Q: The target is a serine hydrolase domain-containing protein from Flavobacteriales, with this sequence: MANEATQQKLNTQTVFELASVSKQFTAMGIVLLAKQGKLNYDDKMSKYIPELSFYGDITIRHLLHHTAGLPDYMALFEQHWDKTKFAVNQDIVNLMATHQPAVLFQPNEKYEYSNTGYALLGLIIEKASKNPFLPI

The starting binder is a nanobody, numbered sequentially along its chain: QVQLQESGGGLVQAGGSLRLSCAASGSSISDYAMGWYRQAPGKEREFVAAIQINGNIRYADSVKGRFTISRDNAKNTVYLQMNSLKPEDTAVYYCAVADRRTGLFTYWGQGTQVTVSS

Predicted structure:
């Protein structure tokens, strides 16, 4: 869902409309999984995406509320991605782990609307819904 | 505009040590994530180490335990202490500052050559 919206080269208006709808579904997915006990809002992001553990104590709550401070993945793709390929959300993780861009601020320090955070929430939904034995 | 000047490179025998310095001017480094990258001949520039605004430090696996990044905000300088050097550490080493808007390391110095002989 979020993956398809972020892959297409669309005009600004079209991308904004798709991204807004996709984020609502992503947030709803997290809420449903939390209600089912398959994740907690205070779980570290690295519980589900261990490749990004070097970003420290970022939680699902930080991602949901746009307070994580994660770097801009679209700038990473612009500089490092082979534009002849389609990208998926795992490629965001791979580029971040390879190039290790800096955080923009510490968790909860600021509010800043984050496409990166919600792309990662999409991956967390996928992993939490498919893995019955995630550690607490 | 921040300007970065690396120094401390040179020729060293395997097992030896070097300390790289990166003097910054034009802006205070305390407000930025700072990093070191390196580029060997015929290879892409690769991550070595970074120190985040909050003080968190990250190393590439290939240098972990041998290299130490640090900074001195009063001197506006970032350091890379390199111990137990190996021939595969031979590269031009670049100091970098992350763009605060994107997090990408886009402001680079001229680089300093490190050559490790066997």
């Amino acid at each position: 869902m979020a993956n398809e919206a972020t892959q297409q080269k669309l005009n600004t208006q079209t991308v904004f409309e798709l991204a807004s709808v996709s984020k609502q579904f992503t947030a709803m997915g997290i809420v449903l999984l939390a209600k089912q006990g398959k994740l907690n809002y205070d779980d570290k992001m690295s519980k589900y995406i261990p490749e990004l553990s070097f970003y420290g104590d970022i939680t699902i709550r930080h991602l949901l509320h746009h307070t994580a401070g994660l770097p801009d993945y679209m700038a990473l793709f612009e500089q490092h991605w082979d534009k002849t390929k389609f990208a998926v959300n795992q490629d965001i993780v791979n580029l971040m782990a390879t190039h290790q861009p800096a955080v923009l601020f510490q968790p909860n320090e600021k509010y800043e609307y984050s496409n990166t955070g919600y792309a990662l929430l999409g991956l967390i939904i996928e992993k939490a819904s498919k893995n019955p034995f995630l550690p607490i | 505009q921040v300007q970065l000047q690396e120094s401390g490179g040179g020729l060293v025998q395997a097992g030896g040590s070097l300390r790289l310095s990166c003097a910054a001017s034009g802006s205070s480094i305390s407000d930025y994530a700072m990093g070191w990258y390196r580029q060997a001949p015929g290879k892409e520039r690769e991550f070595v180490a970074a120190i985040q605004i909050n003080g968190n430090i990250r190393y590439a696996d290939s240098v972990k335990g041998r290299f130490t990044i640090s900074r001195d905000n009063a001197k506006n300088t970032v350091y890379l202490q390199m111990n137990s050097l190996k021939p595969e550490d031979t590269a031009v080493y670049y100091c970098a500052v992350a763009d605060r808007r994107t997090g990408l390391f886009t402001y680079w110095g001229q680089g300093t050559q490190v050559t490790v002989s066997s």

All structures and outcomes here are computed predictions, not measurements. What does A98M in the binder's CDR3 do?

A: Predicted affinity falls relative to the starting design, which remains the incumbent. Binder Ala98 only grazes target Ala102, and with methionine there the nanobody has no reliable placement. The longer side chain may need more room than this spot offers.

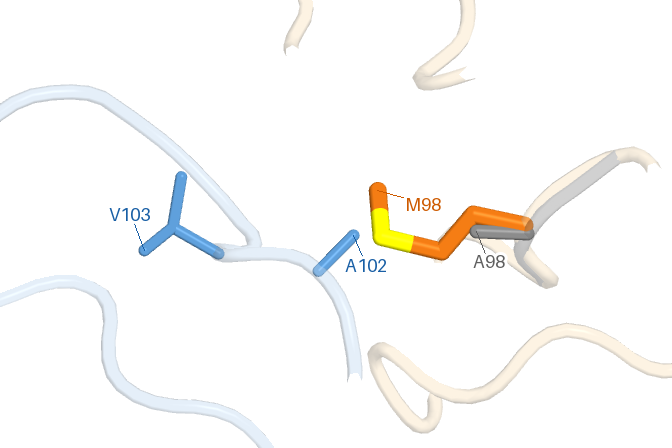
A98M laid onto the earlier pose near target Ala102 and Val103, with the old side chain gray, the new one orange and target residues blue. Dashes in these pictures mark polar contacts in a single prediction; only those that persist from model to model count as bonds in the text.

Q: What about G103L, further along CDR3?

A: It underperforms in silico. Binder Gly103 forms a backbone-to-backbone hydrogen bond with target Ala102, whereas the leucine design has no dependable binding mode. Glycine has no side chain and can adopt unusual backbone angles, and either property could help the two main chains meet.

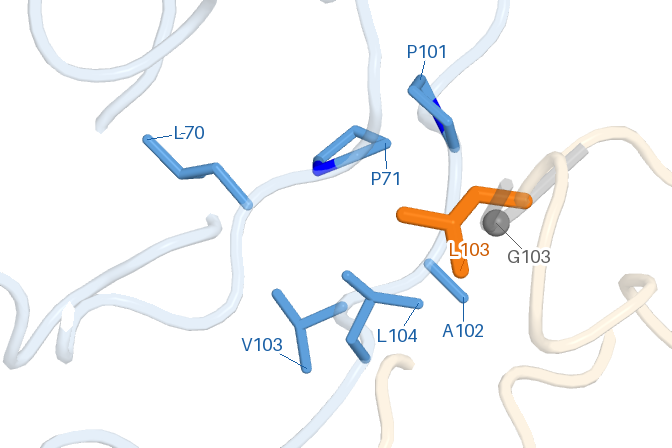
G103L with target Leu70, Pro71 and Pro101 through Leu104.

Q: How does F105T, also in CDR3, fare?

A: Predicted affinity is lower. The ring of binder Phe105 rests against target Pro101 and Ala102, both nonpolar. Threonine is smaller and more polar, so it probably cannot cover that surface, and the modelled complex becomes uncertain.

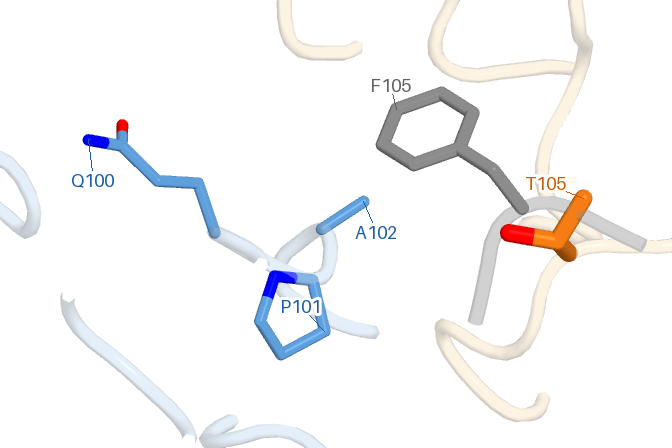
F105T laid onto the earlier pose beside target Gln100, Pro101 and Ala102.

Q: And A33R, in CDR1?

A: This design underperforms the incumbent in silico. Binder Ala33 makes a glancing contact with target Ala102, and no convincing pose emerges with arginine. A long, charged side chain may be hard to fit beside this nonpolar stretch of target loop.

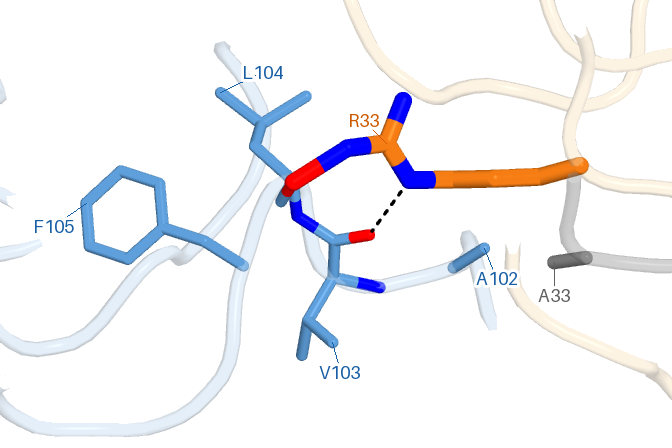
A33R with target Ala102, Val103, Leu104 and Phe105.

Q: What happens with G103F in CDR3?

A: Predicted affinity falls. The backbone bond from binder Gly103 to target Ala102 gives way to a complex too uncertain to interpret. With both an aliphatic and an aromatic replacement losing out, a close backbone approach seems to matter more here than added hydrophobic surface.

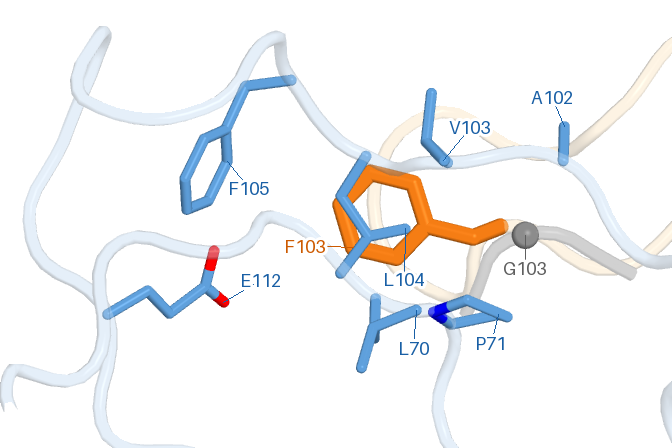
G103F laid onto the earlier pose among target residues including Leu70, Pro71, Ala102 and Leu104.

Q: What does R58T do in CDR2?

A: Predicted affinity is essentially unchanged, so the incumbent stays. Like binder Arg58, threonine lies against target Phe54 and Gln100 and hydrogen-bonds to that glutamine. Elsewhere, binder Phe105 loses its packing against target Ala102. Since a neutral residue keeps the local contacts, the positive charge appears dispensable in this design.

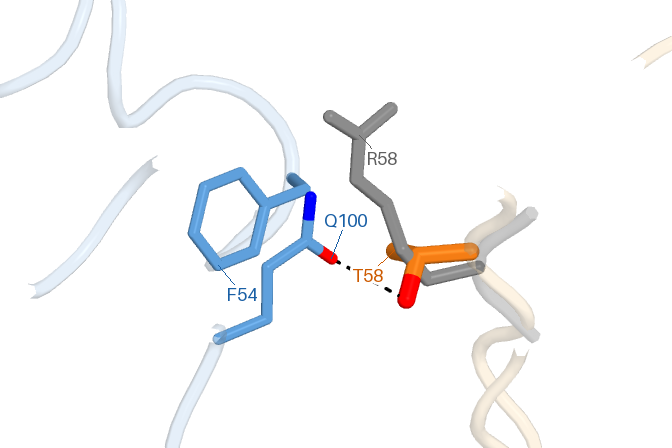
R58T with target Phe54 and Gln100.

Q: How about F105Y in CDR3?

A: Predicted affinity rises, and this design becomes the incumbent. Where binder Phe105 sits against target Pro101 and Ala102, tyrosine only brushes those two and target Gln100. Meanwhile, binder Thr102 gains packing against target Asp72. The contacts of the tyrosine itself do not explain the gain, which may come from a small shift in how the loop sits.

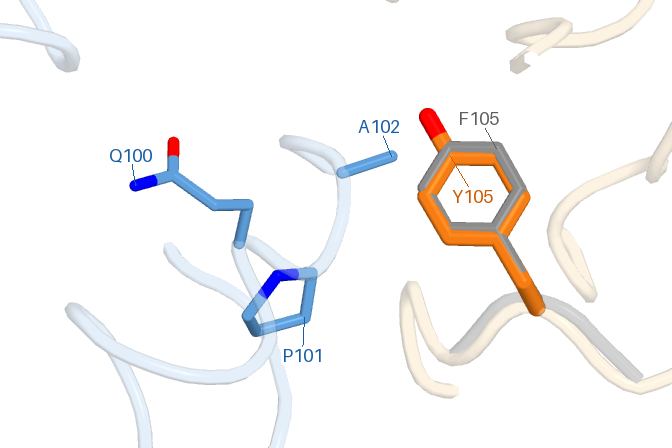
F105Y with target Gln100, Pro101 and Ala102.

Q: With F105Y carried forward, what does R100L in CDR3 do?

A: Predicted affinity falls sharply. Binder Arg100 has only marginal contact with target Leu104, yet the leucine design cannot be placed with confidence. So faint a contact does not account for the loss. Arginine might instead support the loop's shape or suit a solvent-exposed position.

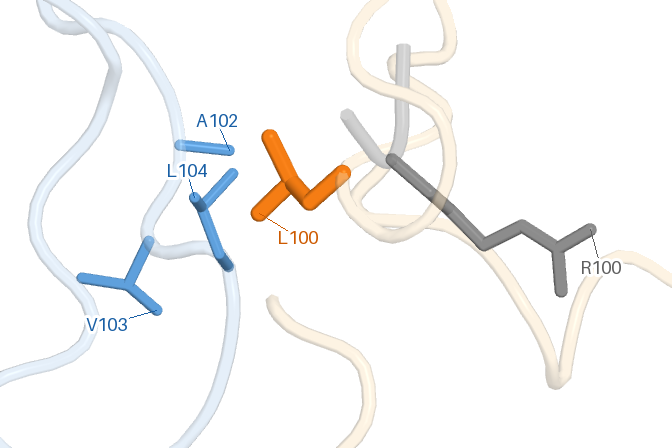
R100L laid onto the earlier pose near target Ala102, Val103 and Leu104.

Q: And the neighbouring mutation, D99L?

A: It underperforms in silico by a wide margin. Binder Asp99 scarcely reaches target Leu104, and leucine leaves the binding mode unresolved. Aspartate often braces a loop through internal hydrogen bonds, which leucine's side chain cannot make, but that role is only an inference here.

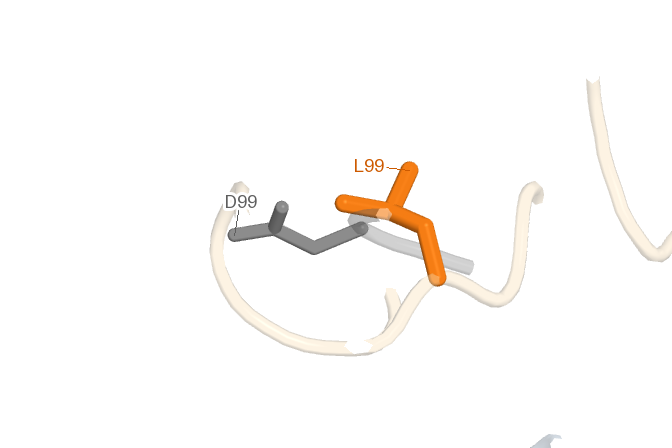
D99L laid onto the earlier pose, with no target residue close enough to be drawn.

Q: What comes of T102A, in the middle of CDR3?

A: Predicted affinity is much lower. Binder Thr102 forms a main-chain hydrogen bond with the backbone of target Asp72 and nestles against that residue and target Ala75. Alanine could in principle keep the bond, yet it yields no trustworthy pose. This suggests that threonine's branched, hydroxyl-bearing side chain helps hold the backbone in place.

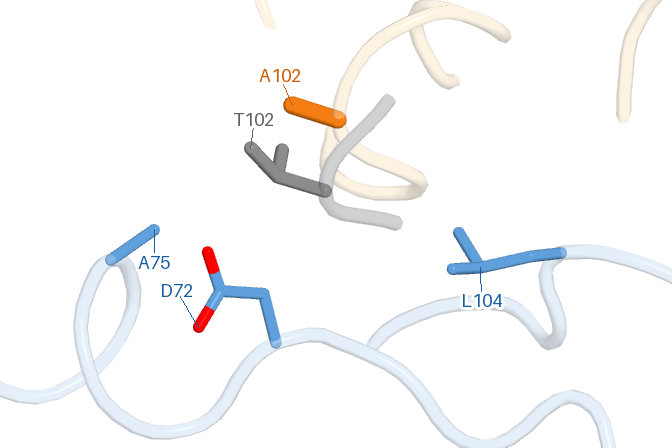
T102A laid onto the earlier pose beside target Asp72, Ala75 and Leu104.

Q: How does A33W in CDR1 compare with the incumbent?

A: It heavily underperforms in silico. The light touch of binder Ala33 on target Ala102 is replaced by an ill-defined complex. Tryptophan and arginine differ in chemistry but are both large, so limited space is a plausible reason for both results.

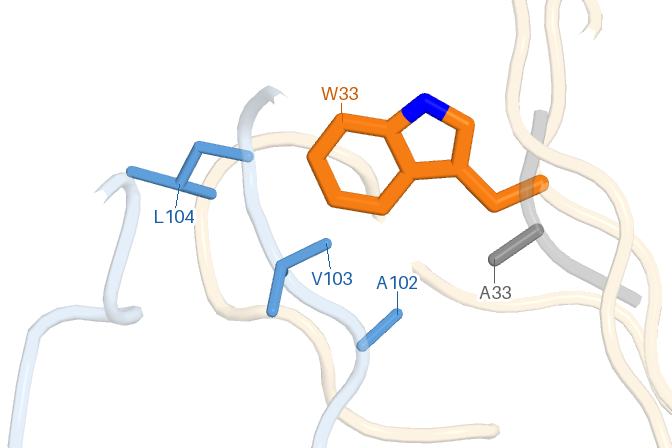
A33W with target Ala102, Val103 and Leu104.

Q: What about Q52E, in CDR2?

A: Predicted affinity is higher, and Q52E joins F105Y in the incumbent. Binder Glu52 lies against target Ala102 just as the similarly shaped glutamine does. Binder Arg58 trades its packing against target Gln100 for a hydrogen bond to that residue's backbone, and binder Tyr105 now settles against target Ala102. The new negative charge shows no salt bridge to the target, so it may act by repositioning its neighbours.

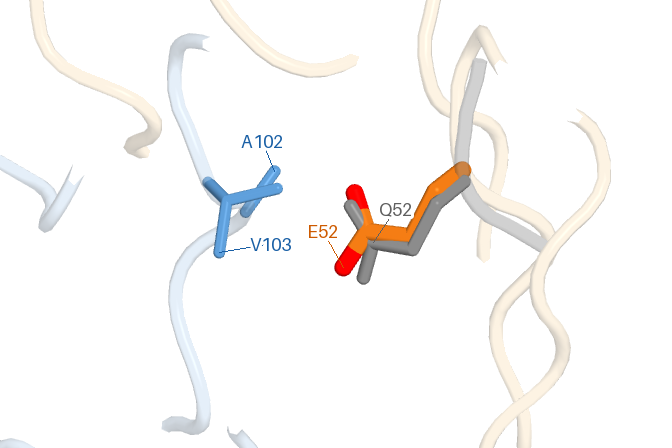
Q52E with target Ala102 and Val103.

Q: On that background, what does R58N in CDR2 do?

A: Predicted affinity falls steeply. Binder Arg58 contacts target Phe54 and hydrogen-bonds to both the backbone and side chain of target Gln100, while asparagine gives no reliable arrangement. Length or charge alone is a doubtful explanation, given that threonine is tolerated in the starting design. Asparagine may pack less well against the ring, or arginine may matter more in this background.

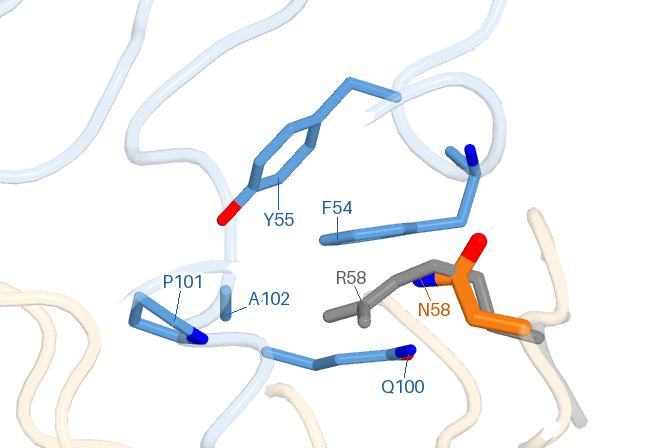
R58N with target Phe54, Tyr55, Gln100, Pro101 and Ala102.

Q: What is the effect of Y105N in CDR3?

A: The design underperforms in silico. Binder Tyr105 covers target Pro101 and Ala102, but with asparagine the nanobody is modelled in a different pose, where the new residue meets target Phe86 and hydrogen-bonds to the backbone of target Ala87. Losing the ring probably makes the original site less attractive.

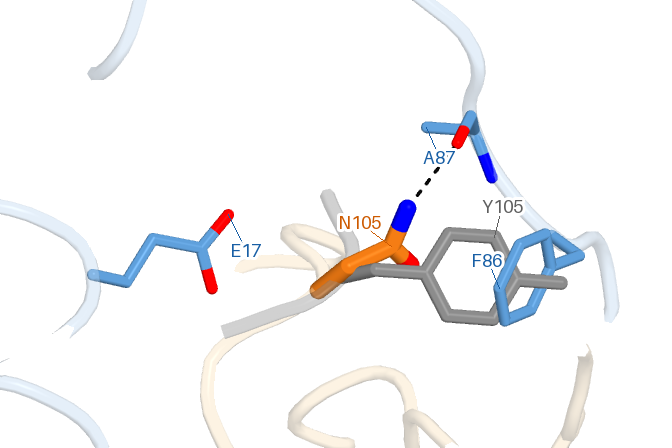
Y105N, with the old binder laid onto the new pose, near target Glu17, Phe86 and Ala87.

Q: And Y105H at the same position?

A: Predicted affinity is far lower than the incumbent's. The pose changes again: instead of meeting target Pro101 and Ala102, binder His105 lies against target Glu17 and Phe86 and hydrogen-bonds to the backbone of target Ala87. Histidine's smaller, more polar ring apparently cannot stand in for that of phenylalanine or tyrosine.

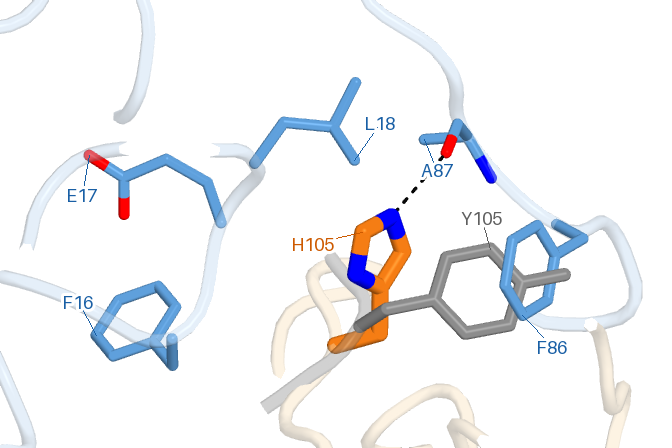
Y105H, with the old binder laid onto the new pose, near target residues including Glu17, Phe86 and Ala87.

Q: How does L104A in CDR3 fare?

A: It outperforms the incumbent in silico and takes its place. Binder Leu104 presses against target Ala75, Leu76 and Gln79, whereas alanine only skims target Ala75, Gln79 and Pro101. However, the backbone of binder Tyr105 gains a hydrogen bond to target Gln79. Removing bulk may let the loop approach this helix more closely, repaying the lost hydrophobic contact.

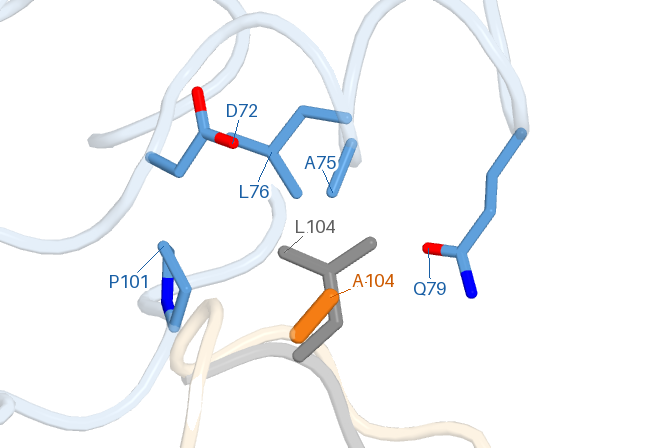
L104A with target Asp72, Ala75, Leu76, Gln79 and Pro101.

Q: With L104A kept, what does T102G in CDR3 do?

A: Predicted affinity falls a long way, and the mutation is not kept. Binder Thr102 supplies a backbone bond to target Asp72 and packing against target Asp72 and Ala75, while the glycine design finds no convincing placement. As with alanine, the missing side-chain support is a likely cause, and glycine may also loosen the loop.

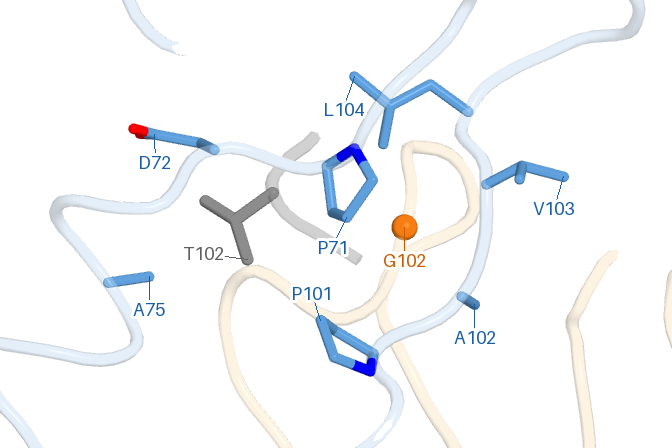
T102G laid onto the earlier pose among target residues including Pro71, Asp72, Ala75 and Ala102.

Q: Which design comes out best overall?

A: The one combining Q52E, L104A and F105Y. Its predicted affinity is far higher than the starting design's, although confidence in its modelled interface is moderate. Its sequence is: QVQLQESGGGLVQAGGSLRLSCAASGSSISDYAMGWYRQAPGKEREFVAAIEINGNIRYADSVKGRFTISRDNAKNTVYLQMNSLKPEDTAVYYCAVADRRTGAYTYWGQGTQVTVSS

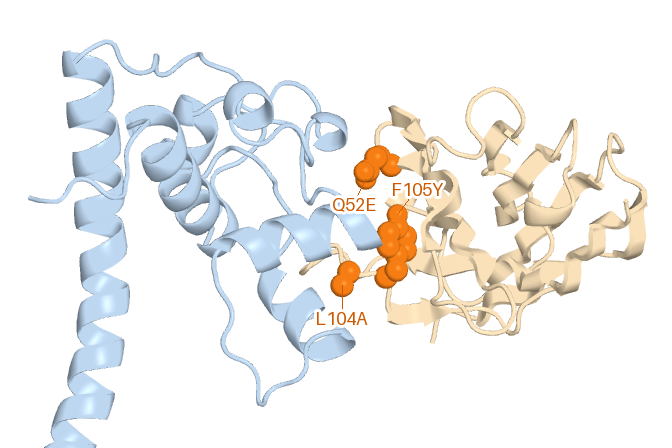
The whole final complex, with the target pale blue, the binder pale orange and the side chains changed by Q52E, L104A and F105Y as orange spheres.

Q: What does this target want from a binder?

A: The predictions favor a CDR3 that brings its backbone close to the target, with main-chain hydrogen bonds from binder Thr102 to target Asp72, binder Gly103 to target Ala102, and binder Tyr105 to target Gln79. Among the binder residues compared, that means threonine at 102, glycine at 103, a small alanine at 104 and a six-membered aromatic ring at 105, preferably tyrosine, against target Pro101.

In CDR2, they favor glutamate at 52 against target Ala102, and a residue at 58 that can both touch target Phe54 and hydrogen-bond to target Gln100. Arginine does this, as does threonine in the starting design. Binder Asn54 also bonds to target Gln106, while in the framework Tyr37 bonds to the backbone of target His99 and Phe47 rests against target Gln100, though no mutation tests these three.

The predictions argue against bulk at binder positions 33, 98 and 103, trimming binder Thr102, asparagine at 58 and smaller polar residues at 105. They also disfavor leucine in place of binder Asp99 or Arg100, so a residue that hardly contacts the target is not necessarily free to change.